# A minibinder against the sigma factor CnrH

## The target surface

The surface covered by this binder is largely helical, with leucine, valine and tyrosine side chains lying among charged residues and a few short loops. It belongs to the RNA polymerase sigma factor CnrH from Pirellulaceae, and the sequence shown may represent one domain of that protein.

Target sequence: MKAGEEHSSEFVQLLTEHQRNLFTYIHSLLLNKEDVEEVLQETNLVLWRESSNFEIGTNFRAWACTVALNQVRAFIKRRKRHPVLFEEETISAIARRQEENSAHLDRRADALAGCVTKLSKRKRVILDQRYGQGQTVEEMAQEYGLTPAGVYKMLSRIRTALHLCVNQSLSVKS

The starting minibinder has 66 residues, with two helices joined by a loop.

Starting sequence: GDDDDDESEELMMRLLEKADKAFKQMRKILKKNGGMSPEEIRYIIMMIYLLLMLFIDDVIEAPKSE

Here is the predicted structure of the unmutated complex.
Amino acid sequence: MKAGEEHSSEFVQLLTEHQRNLFTYIHSLLLNKEDVEEVLQETNLVLWRESSNFEIGTNFRAWACTVALNQVRAFIKRRKRHPVLFEEETISAIARRQEENSAHLDRRADALAGCVTKLSKRKRVILDQRYGQGQTVEEMAQEYGLTPAGVYKMLSRIRTALHLCVNQSLSVKS
Amino acid sequence: GDDDDDESEELMMRLLEKADKAFKQMRKILKKNGGMSPEEIRYIIMMIYLLLMLFIDDVIEAPKSE
Repeated sequence: MKAGEEHSSEFVQLLTEHQRNLFTYIHSLLLNKEDVEEVLQETNLVLWRESSNFEIGTNFRAWACTVALNQVRAFIKRRKRHPVLFEEETISAIARRQEENSAHLDRRADALAGCVTKLSKRKRVILDQRYGQGQTVEEMAQEYGLTPAGVYKMLSRIRTALHLCVNQSLSVKS
Repeated sequence: GDDDDDESEELMMRLLEKADKAFKQMRKILKKNGGMSPEEIRYIIMMIYLLLMLFIDDVIEAPKSE
């Protein structure tokens, strides 16, 4: 480290003041405190290294949270664990596919967000109840006057429509 | 393929049930976070879950060598 790599006092102050905010933000995305601490350290290193690209007087919180989100994504991609959902080989294949198409990953998230806005308000409420709020299928069945199988069918139809919408949106990209 | 589609849908349903358990744990952790509104938390969880389902669909629908 050379003396010319010193950071401005304003930048150091901003970084220090936002440590709790960054920890809280990363913790909102990860389940394990040790993982949060690891990602926070990686986030701080990136912020230090990229500090010359940050202009004082602009929105530091927005910039730092963007860096943190990228580090969360990288951490999830590289982590080896015994998955509840997937075998390690399957996770590796998904991660390798995303690395090869990193720009496409961002487009997929944007496409999904756009497709969700195209759903009727009722369908968006249904998705929020099940996936956002975590209501059980049994609770939703009572609310909508359906059987649990009927609720599964309703959710499956919305999910299939979103899948088709996303794939159609991405096919223009060729 | 029609029999393969039925088996793939059943596998998808089992994977989604396991995902619900993991996302219940995630919701609990995110609710302890005082930095985001409940609406933002619900939206983020919903979007992550839907993105996961789309990735699972891509993996399951890939052709398998017999």

All structures and binding effects described here are computed, and none is measured. Each design makes one change to the template, meaning the best design so far, and is compared with it. The first template is the starting sequence, which has no reliably modelled position on the target.

## The binder's loop and the start of helix 2

Design 1 makes the change M36T in the binder's loop. No contacts can be assigned to M36, since the template's placement is uncertain. Compared with the template, the variant is predicted to bind more weakly. It also lacks a dependable pose, so the structures cannot say why the smaller, more polar threonine does worse. M36 stays.

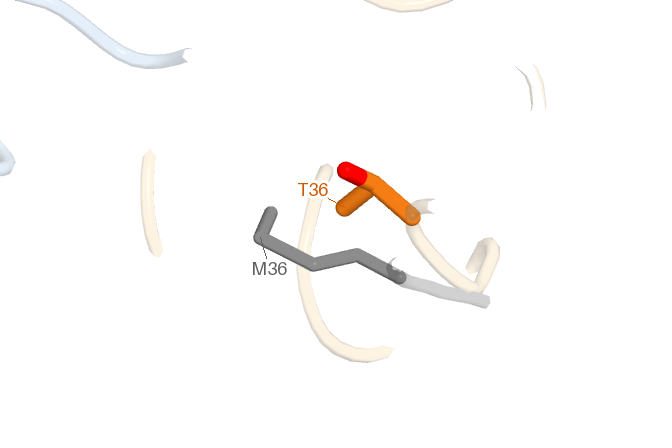
M36T, with the old side chain in gray and the new one in orange; target residues, blue in these close-ups, are too distant to appear here. Throughout, dashed lines are the polar contacts of just the one model drawn; the text goes by what most predictions agree on, which may be fewer bonds.

Design 2 introduces R42S early in helix 2, where the arginine likewise has no assignable partners. The predicted effect on binding is an improvement. The binder now takes up a defined position, in which S42 forms a hydrogen bond with target D128 and rests against target G132. Glycine lets a neighboring helix approach closely, and serine probably fits a gap too narrow for arginine while still offering the aspartate a hydrogen bond. This design becomes the template.

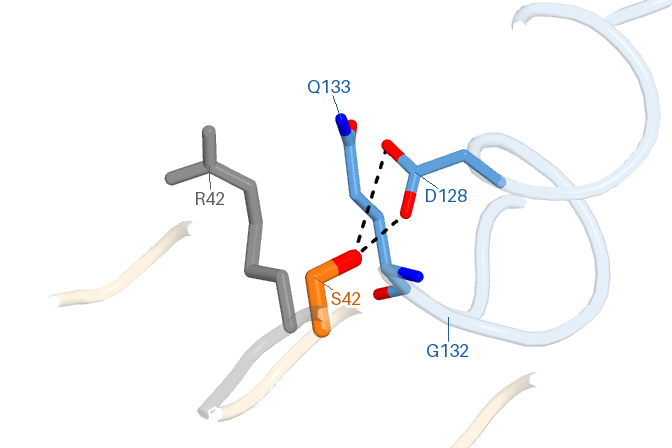
R42S beside target D128, G132 and Q133.

## The surface around target Y131 and L162

Design 3 carries L50I. Binder L50, in the middle of helix 2, lies against target L127, Y131 and L162. This change should weaken binding. The variant no longer settles into a clear position. Isoleucine is as large and as hydrophobic as leucine but branches nearer the backbone, which suggests that the site is selective for shape. L50 is retained.

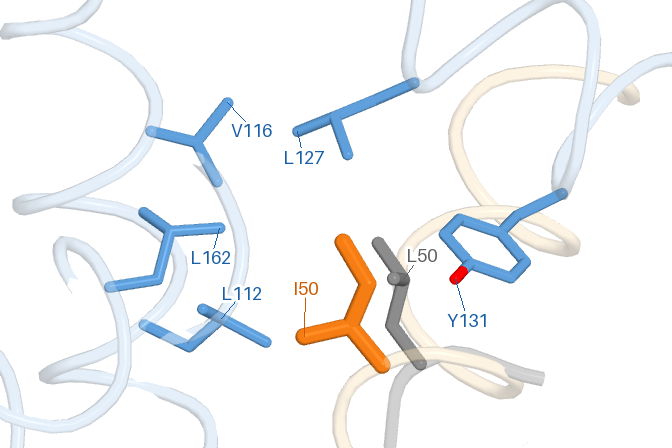
L50I among target L112, V116, L127, Y131 and L162.

Design 4 tests R27H in helix 1, where the arginine donates hydrogen bonds to the backbone of target Y131 and G132. The binder with R27H is expected to hold the target less tightly than the template does. Its placement becomes uncertain. Histidine is shorter and usually uncharged, and probably cannot reach the backbone carbonyls that suit arginine's guanidinium group. The template keeps R27.

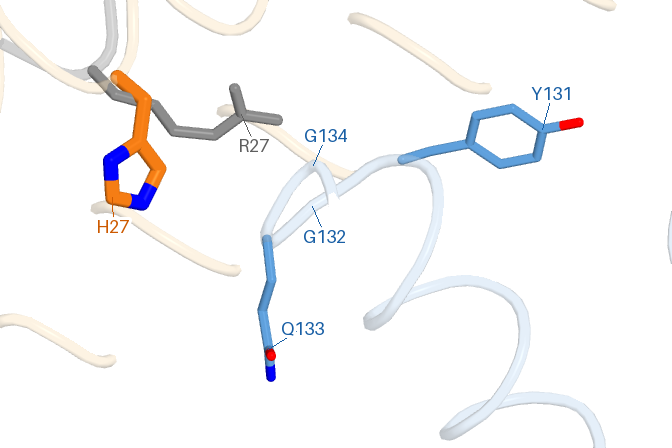
R27H near target Y131, G132, Q133 and G134.

Design 5 applies L54G to a helix 2 leucine that touches target L112 and H163. Relative to the template, predicted binding is much weaker, and no trustworthy pose remains. Glycine removes the whole side chain and also favors helices poorly, so the likely cost is an unfilled hydrophobic site together with a less stable helix. The change is discarded.

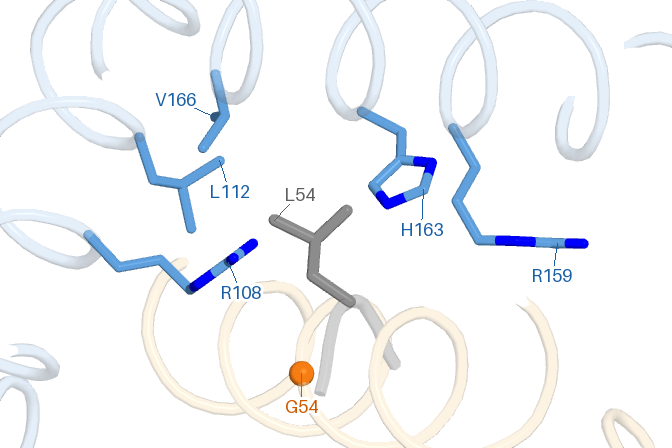
L54G with target R108, L112, R159, H163 and V166.

Design 6 makes the change S42T at the binder serine that bonds to target D128 and sits against G132. The computed effect is a reduction in binding, and the model cannot place the variant with confidence. Threonine keeps the hydroxyl but adds a methyl group. Since both arginine and threonine fare worse than serine, space here appears to be very limited. S42 stays.

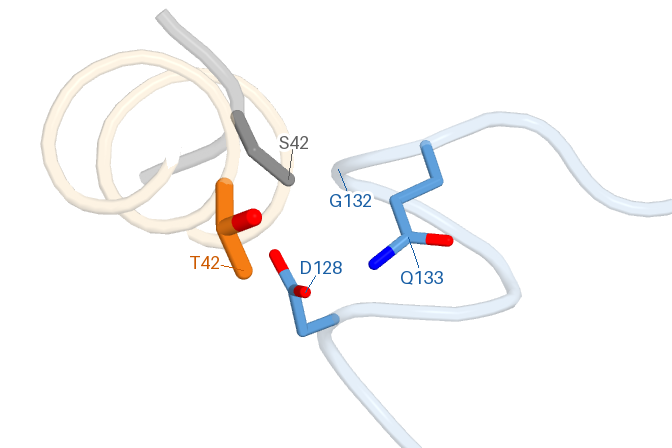
S42T beside target D128, G132 and Q133.

## The binder's acidic end and its hydrophobic helix

Design 7 introduces E9A near the start of helix 1, where the glutamate forms a salt bridge with target R159. Adding E9A should make binding tighter. The binder shifts on the target, and A9 has no persistent partner there. The contacts do not explain a gain that comes with the loss of a salt bridge. One possibility is that alanine steadies the helix and eases repulsion in a very acidic stretch of the binder. The template now carries E9A and R42S.

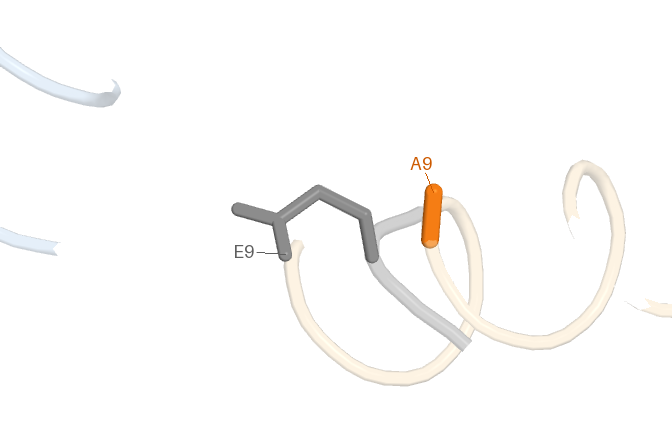
E9A, with no target residue close enough to be drawn.

Design 8 carries F55E in helix 2. In the template, this phenylalanine makes no consistent contact with the target. The variant is expected to bind far less tightly than the template, and it has no well-defined pose. No lost contact accounts for this. A charge placed in a hydrophobic run of helix may disturb the binder's own packing or be costly to bury in the complex. F55 is kept.

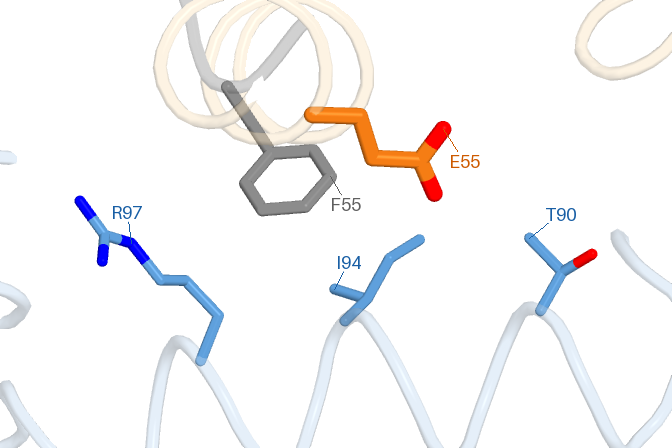
F55E near target T90, I94 and R97.

Design 9 tests L51I, at a helix 2 leucine that rests on target A109 and L112. Set against the template, the variant is predicted to be the weaker binder. It still docks, but in an altered position, where I51 keeps target L112, loses A109 and touches T16. As at binder position 50, branching close to the backbone probably fits less well than leucine's shape. L51 remains.

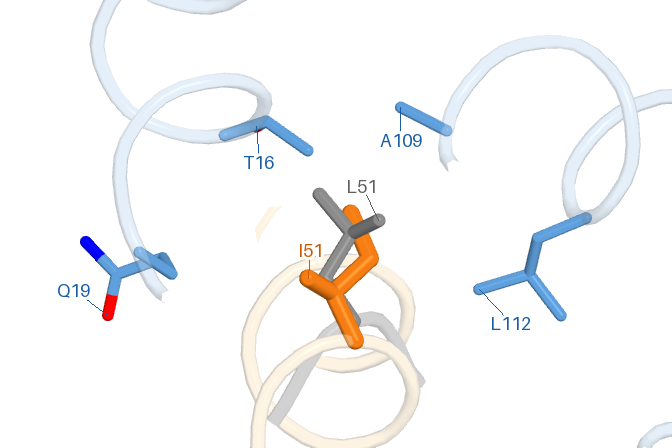
L51I with target T16, Q19, A109 and L112.

## The end of helix 1 and the surface near target R159

Design 10 applies L30R late in helix 1, to a leucine with no lasting target contact. The modelled effect is a large reduction in binding, with no dependable placement for the variant. The interface contacts offer no explanation. L30 may help hold the binder's two helices together, a role for which a long, charged arginine is poorly suited. The change is dropped.

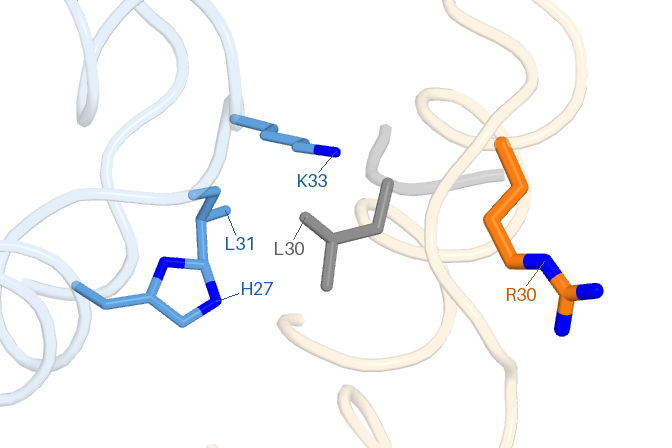
L30R near target H27, L31 and K33.

Design 11 makes the change M53Q in helix 2, where the methionine lies against target Y131 and R159. This change should make binding much weaker. The variant's position on the target is unresolved. Glutamine is similar to methionine in length but ends in a polar amide, so the site probably needs a nonpolar group against the tyrosine ring and the arginine's hydrocarbon stem. M53 stays.

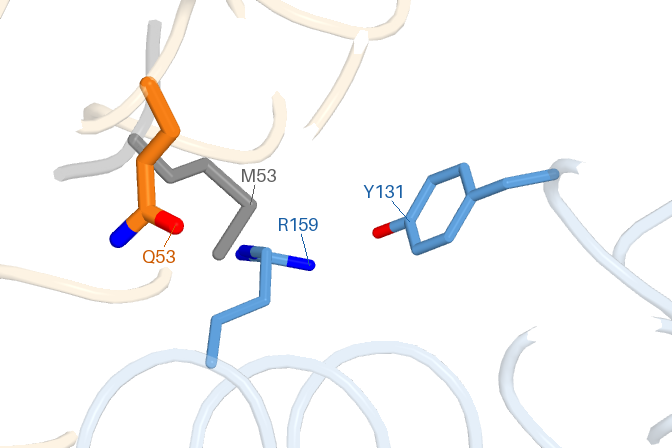
M53Q beside target Y131 and R159.

Design 12 introduces L30V, again at the helix 1 leucine that has no regular partner on the target. The binder with L30V is expected to bind far more weakly than the template, and it too lacks a reliable pose. Valine is hydrophobic, but shorter and less favorable in a helix. Taken with L30R, this suggests that leucine's size and shape matter, perhaps to the binder's fold. L30 is retained.

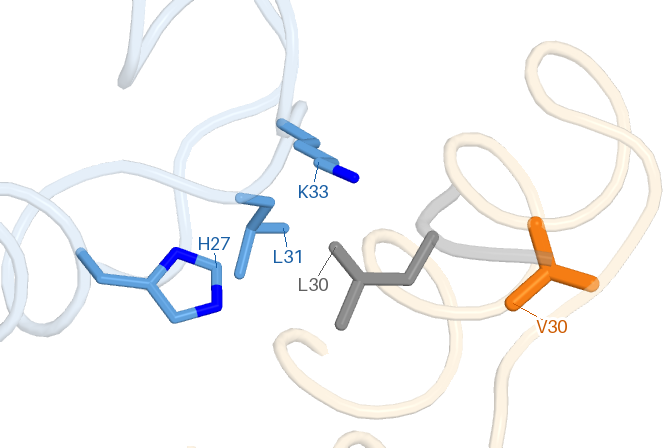
L30V near target H27, L31 and K33.

Design 13 carries D58S toward the end of helix 2. The aspartate forms a salt bridge with target R108 and a hydrogen bond with target H163. Compared with the template, predicted binding is far weaker, and the pose becomes uncertain. Serine has no charge and a shorter reach, so it probably cannot serve these partners at the edge of the hydrophobic patch. The template keeps D58.

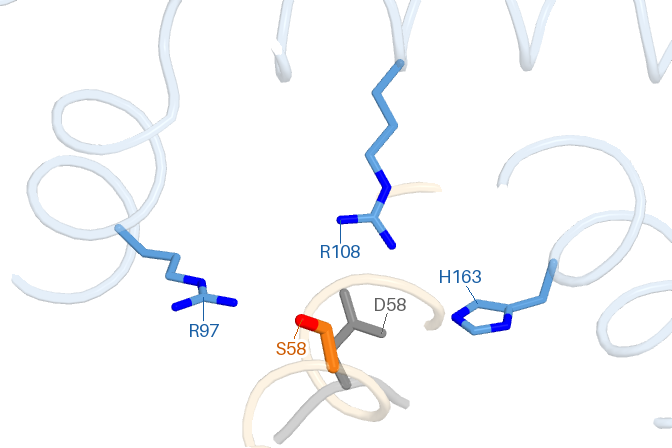
D58S with target R97, R108 and H163.

Design 14 tests L50F, at the binder leucine that meets target L127, Y131 and L162. The computed effect is a large loss of binding, and the model finds no convincing position for the variant. A rigid aromatic ring probably crowds the site. With isoleucine also disfavored, hydrophobicity alone seems insufficient here. L50 stays.

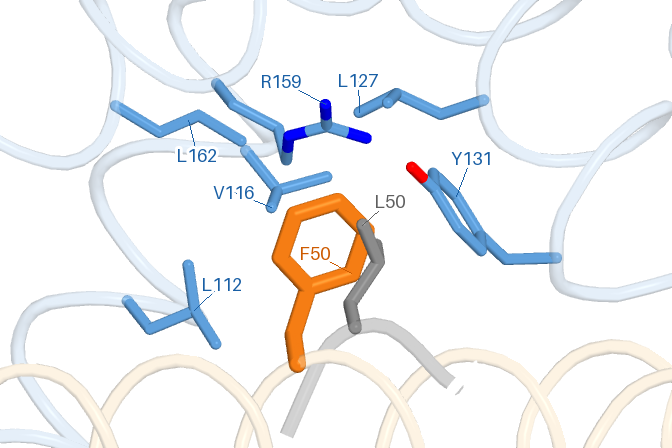
L50F among target L112, V116, L127, Y131, R159 and L162.

Design 15 applies M53K to the binder methionine that contacts target Y131 and R159. Adding M53K should weaken binding greatly. No well-supported pose is obtained. Lysine would bring a positive charge close to the target's arginine, but neutral glutamine is also strongly disfavored, so the shared cause is more likely the loss of a nonpolar tip. M53 is kept.

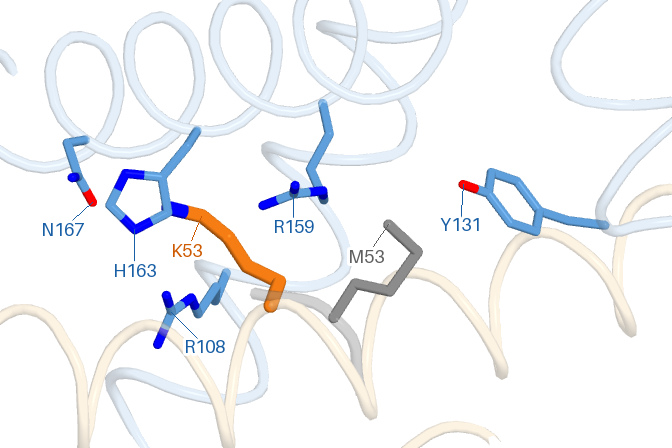
M53K with target R108, Y131, R159, H163 and N167.

## The binder's loop and the surface near target H163

Design 16 makes the change G34S in the loop between the binder's helices, where the glycine has no sustained contact with the target. This variant is expected to bind more tightly than the template. The binder adjusts its position, yet S34 gains no steady partner, so direct contacts do not explain the result. Serine may restrict the flexible loop and help orient the helices. G34S joins E9A and R42S in the template.

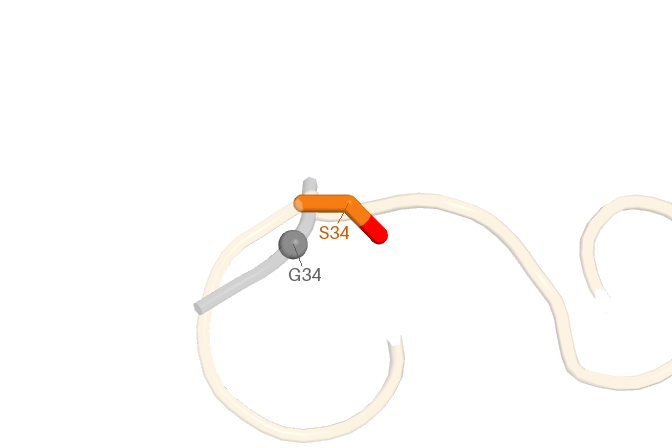
G34S, with no target residue near enough to appear.

Design 17 introduces L54M, at the helix 2 leucine that lies on target L112 and H163. Relative to the template, the variant is predicted to bind more tightly. The pose moves, and M54 keeps both partners while also reaching target V166. The longer, more flexible methionine probably fills this site more completely, which agrees with the large predicted loss when glycine empties it. The change is carried forward.

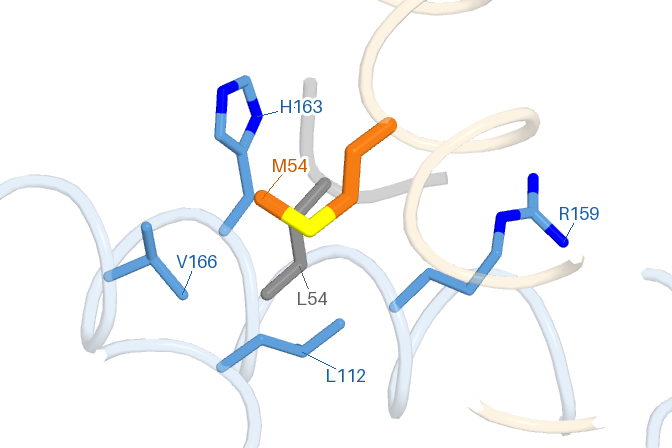
L54M with target L112, R159, H163 and V166.

## The resulting complex

The best design overall is design 17, which carries E9A/G34S/R42S/L54M. It is predicted to bind far better than the starting sequence, and its interface is modelled with confidence.

Final sequence: GDDDDDESAELMMRLLEKADKAFKQMRKILKKNSGMSPEEISYIIMMIYLLLMMFIDDVIEAPKSE

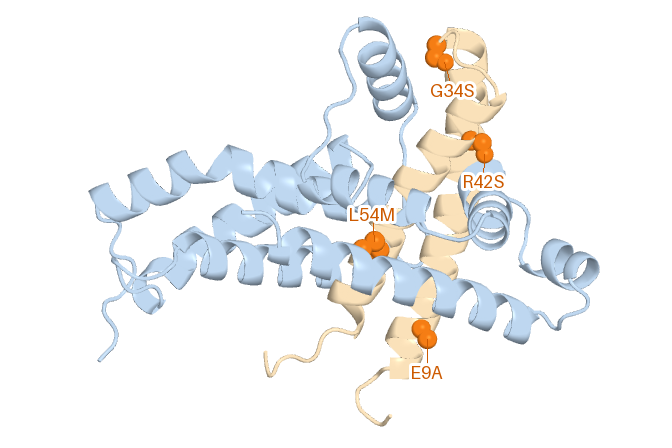
The whole final complex, with the target in pale blue, the binder in pale orange and the side chains that differ from the start as orange spheres.

## What the target wants from a binder

The predictions favor a helix that lays flexible, nonpolar side chains across target L112, L127, Y131, L162 and V166. On the binder, this means leucine at 50 and 51 and methionine at 53 and 54. Binder M46, M47 and Y49 extend this face in the final model, although none is varied here.

Polar contacts border the patch. The predictions favor a small serine at binder position 42, against target D128 and G132, an arginine at 27 to reach the backbone of target Y131 and G132, and an aspartate at 58 near target H163. The final model also pairs binder D20 with target R130 and binder D57 with target R159, both untested.

Elsewhere in the binder, the predictions favor A9, S34 and M36, along with L30 and F55, the last of which touches target L29 in the final complex. They disfavor larger residues at 42, isoleucine at 50 or 51, phenylalanine at 50, polar or charged residues at 53, glycine at 54, a charge at 55, and shorter replacements at 27, 30 or 58.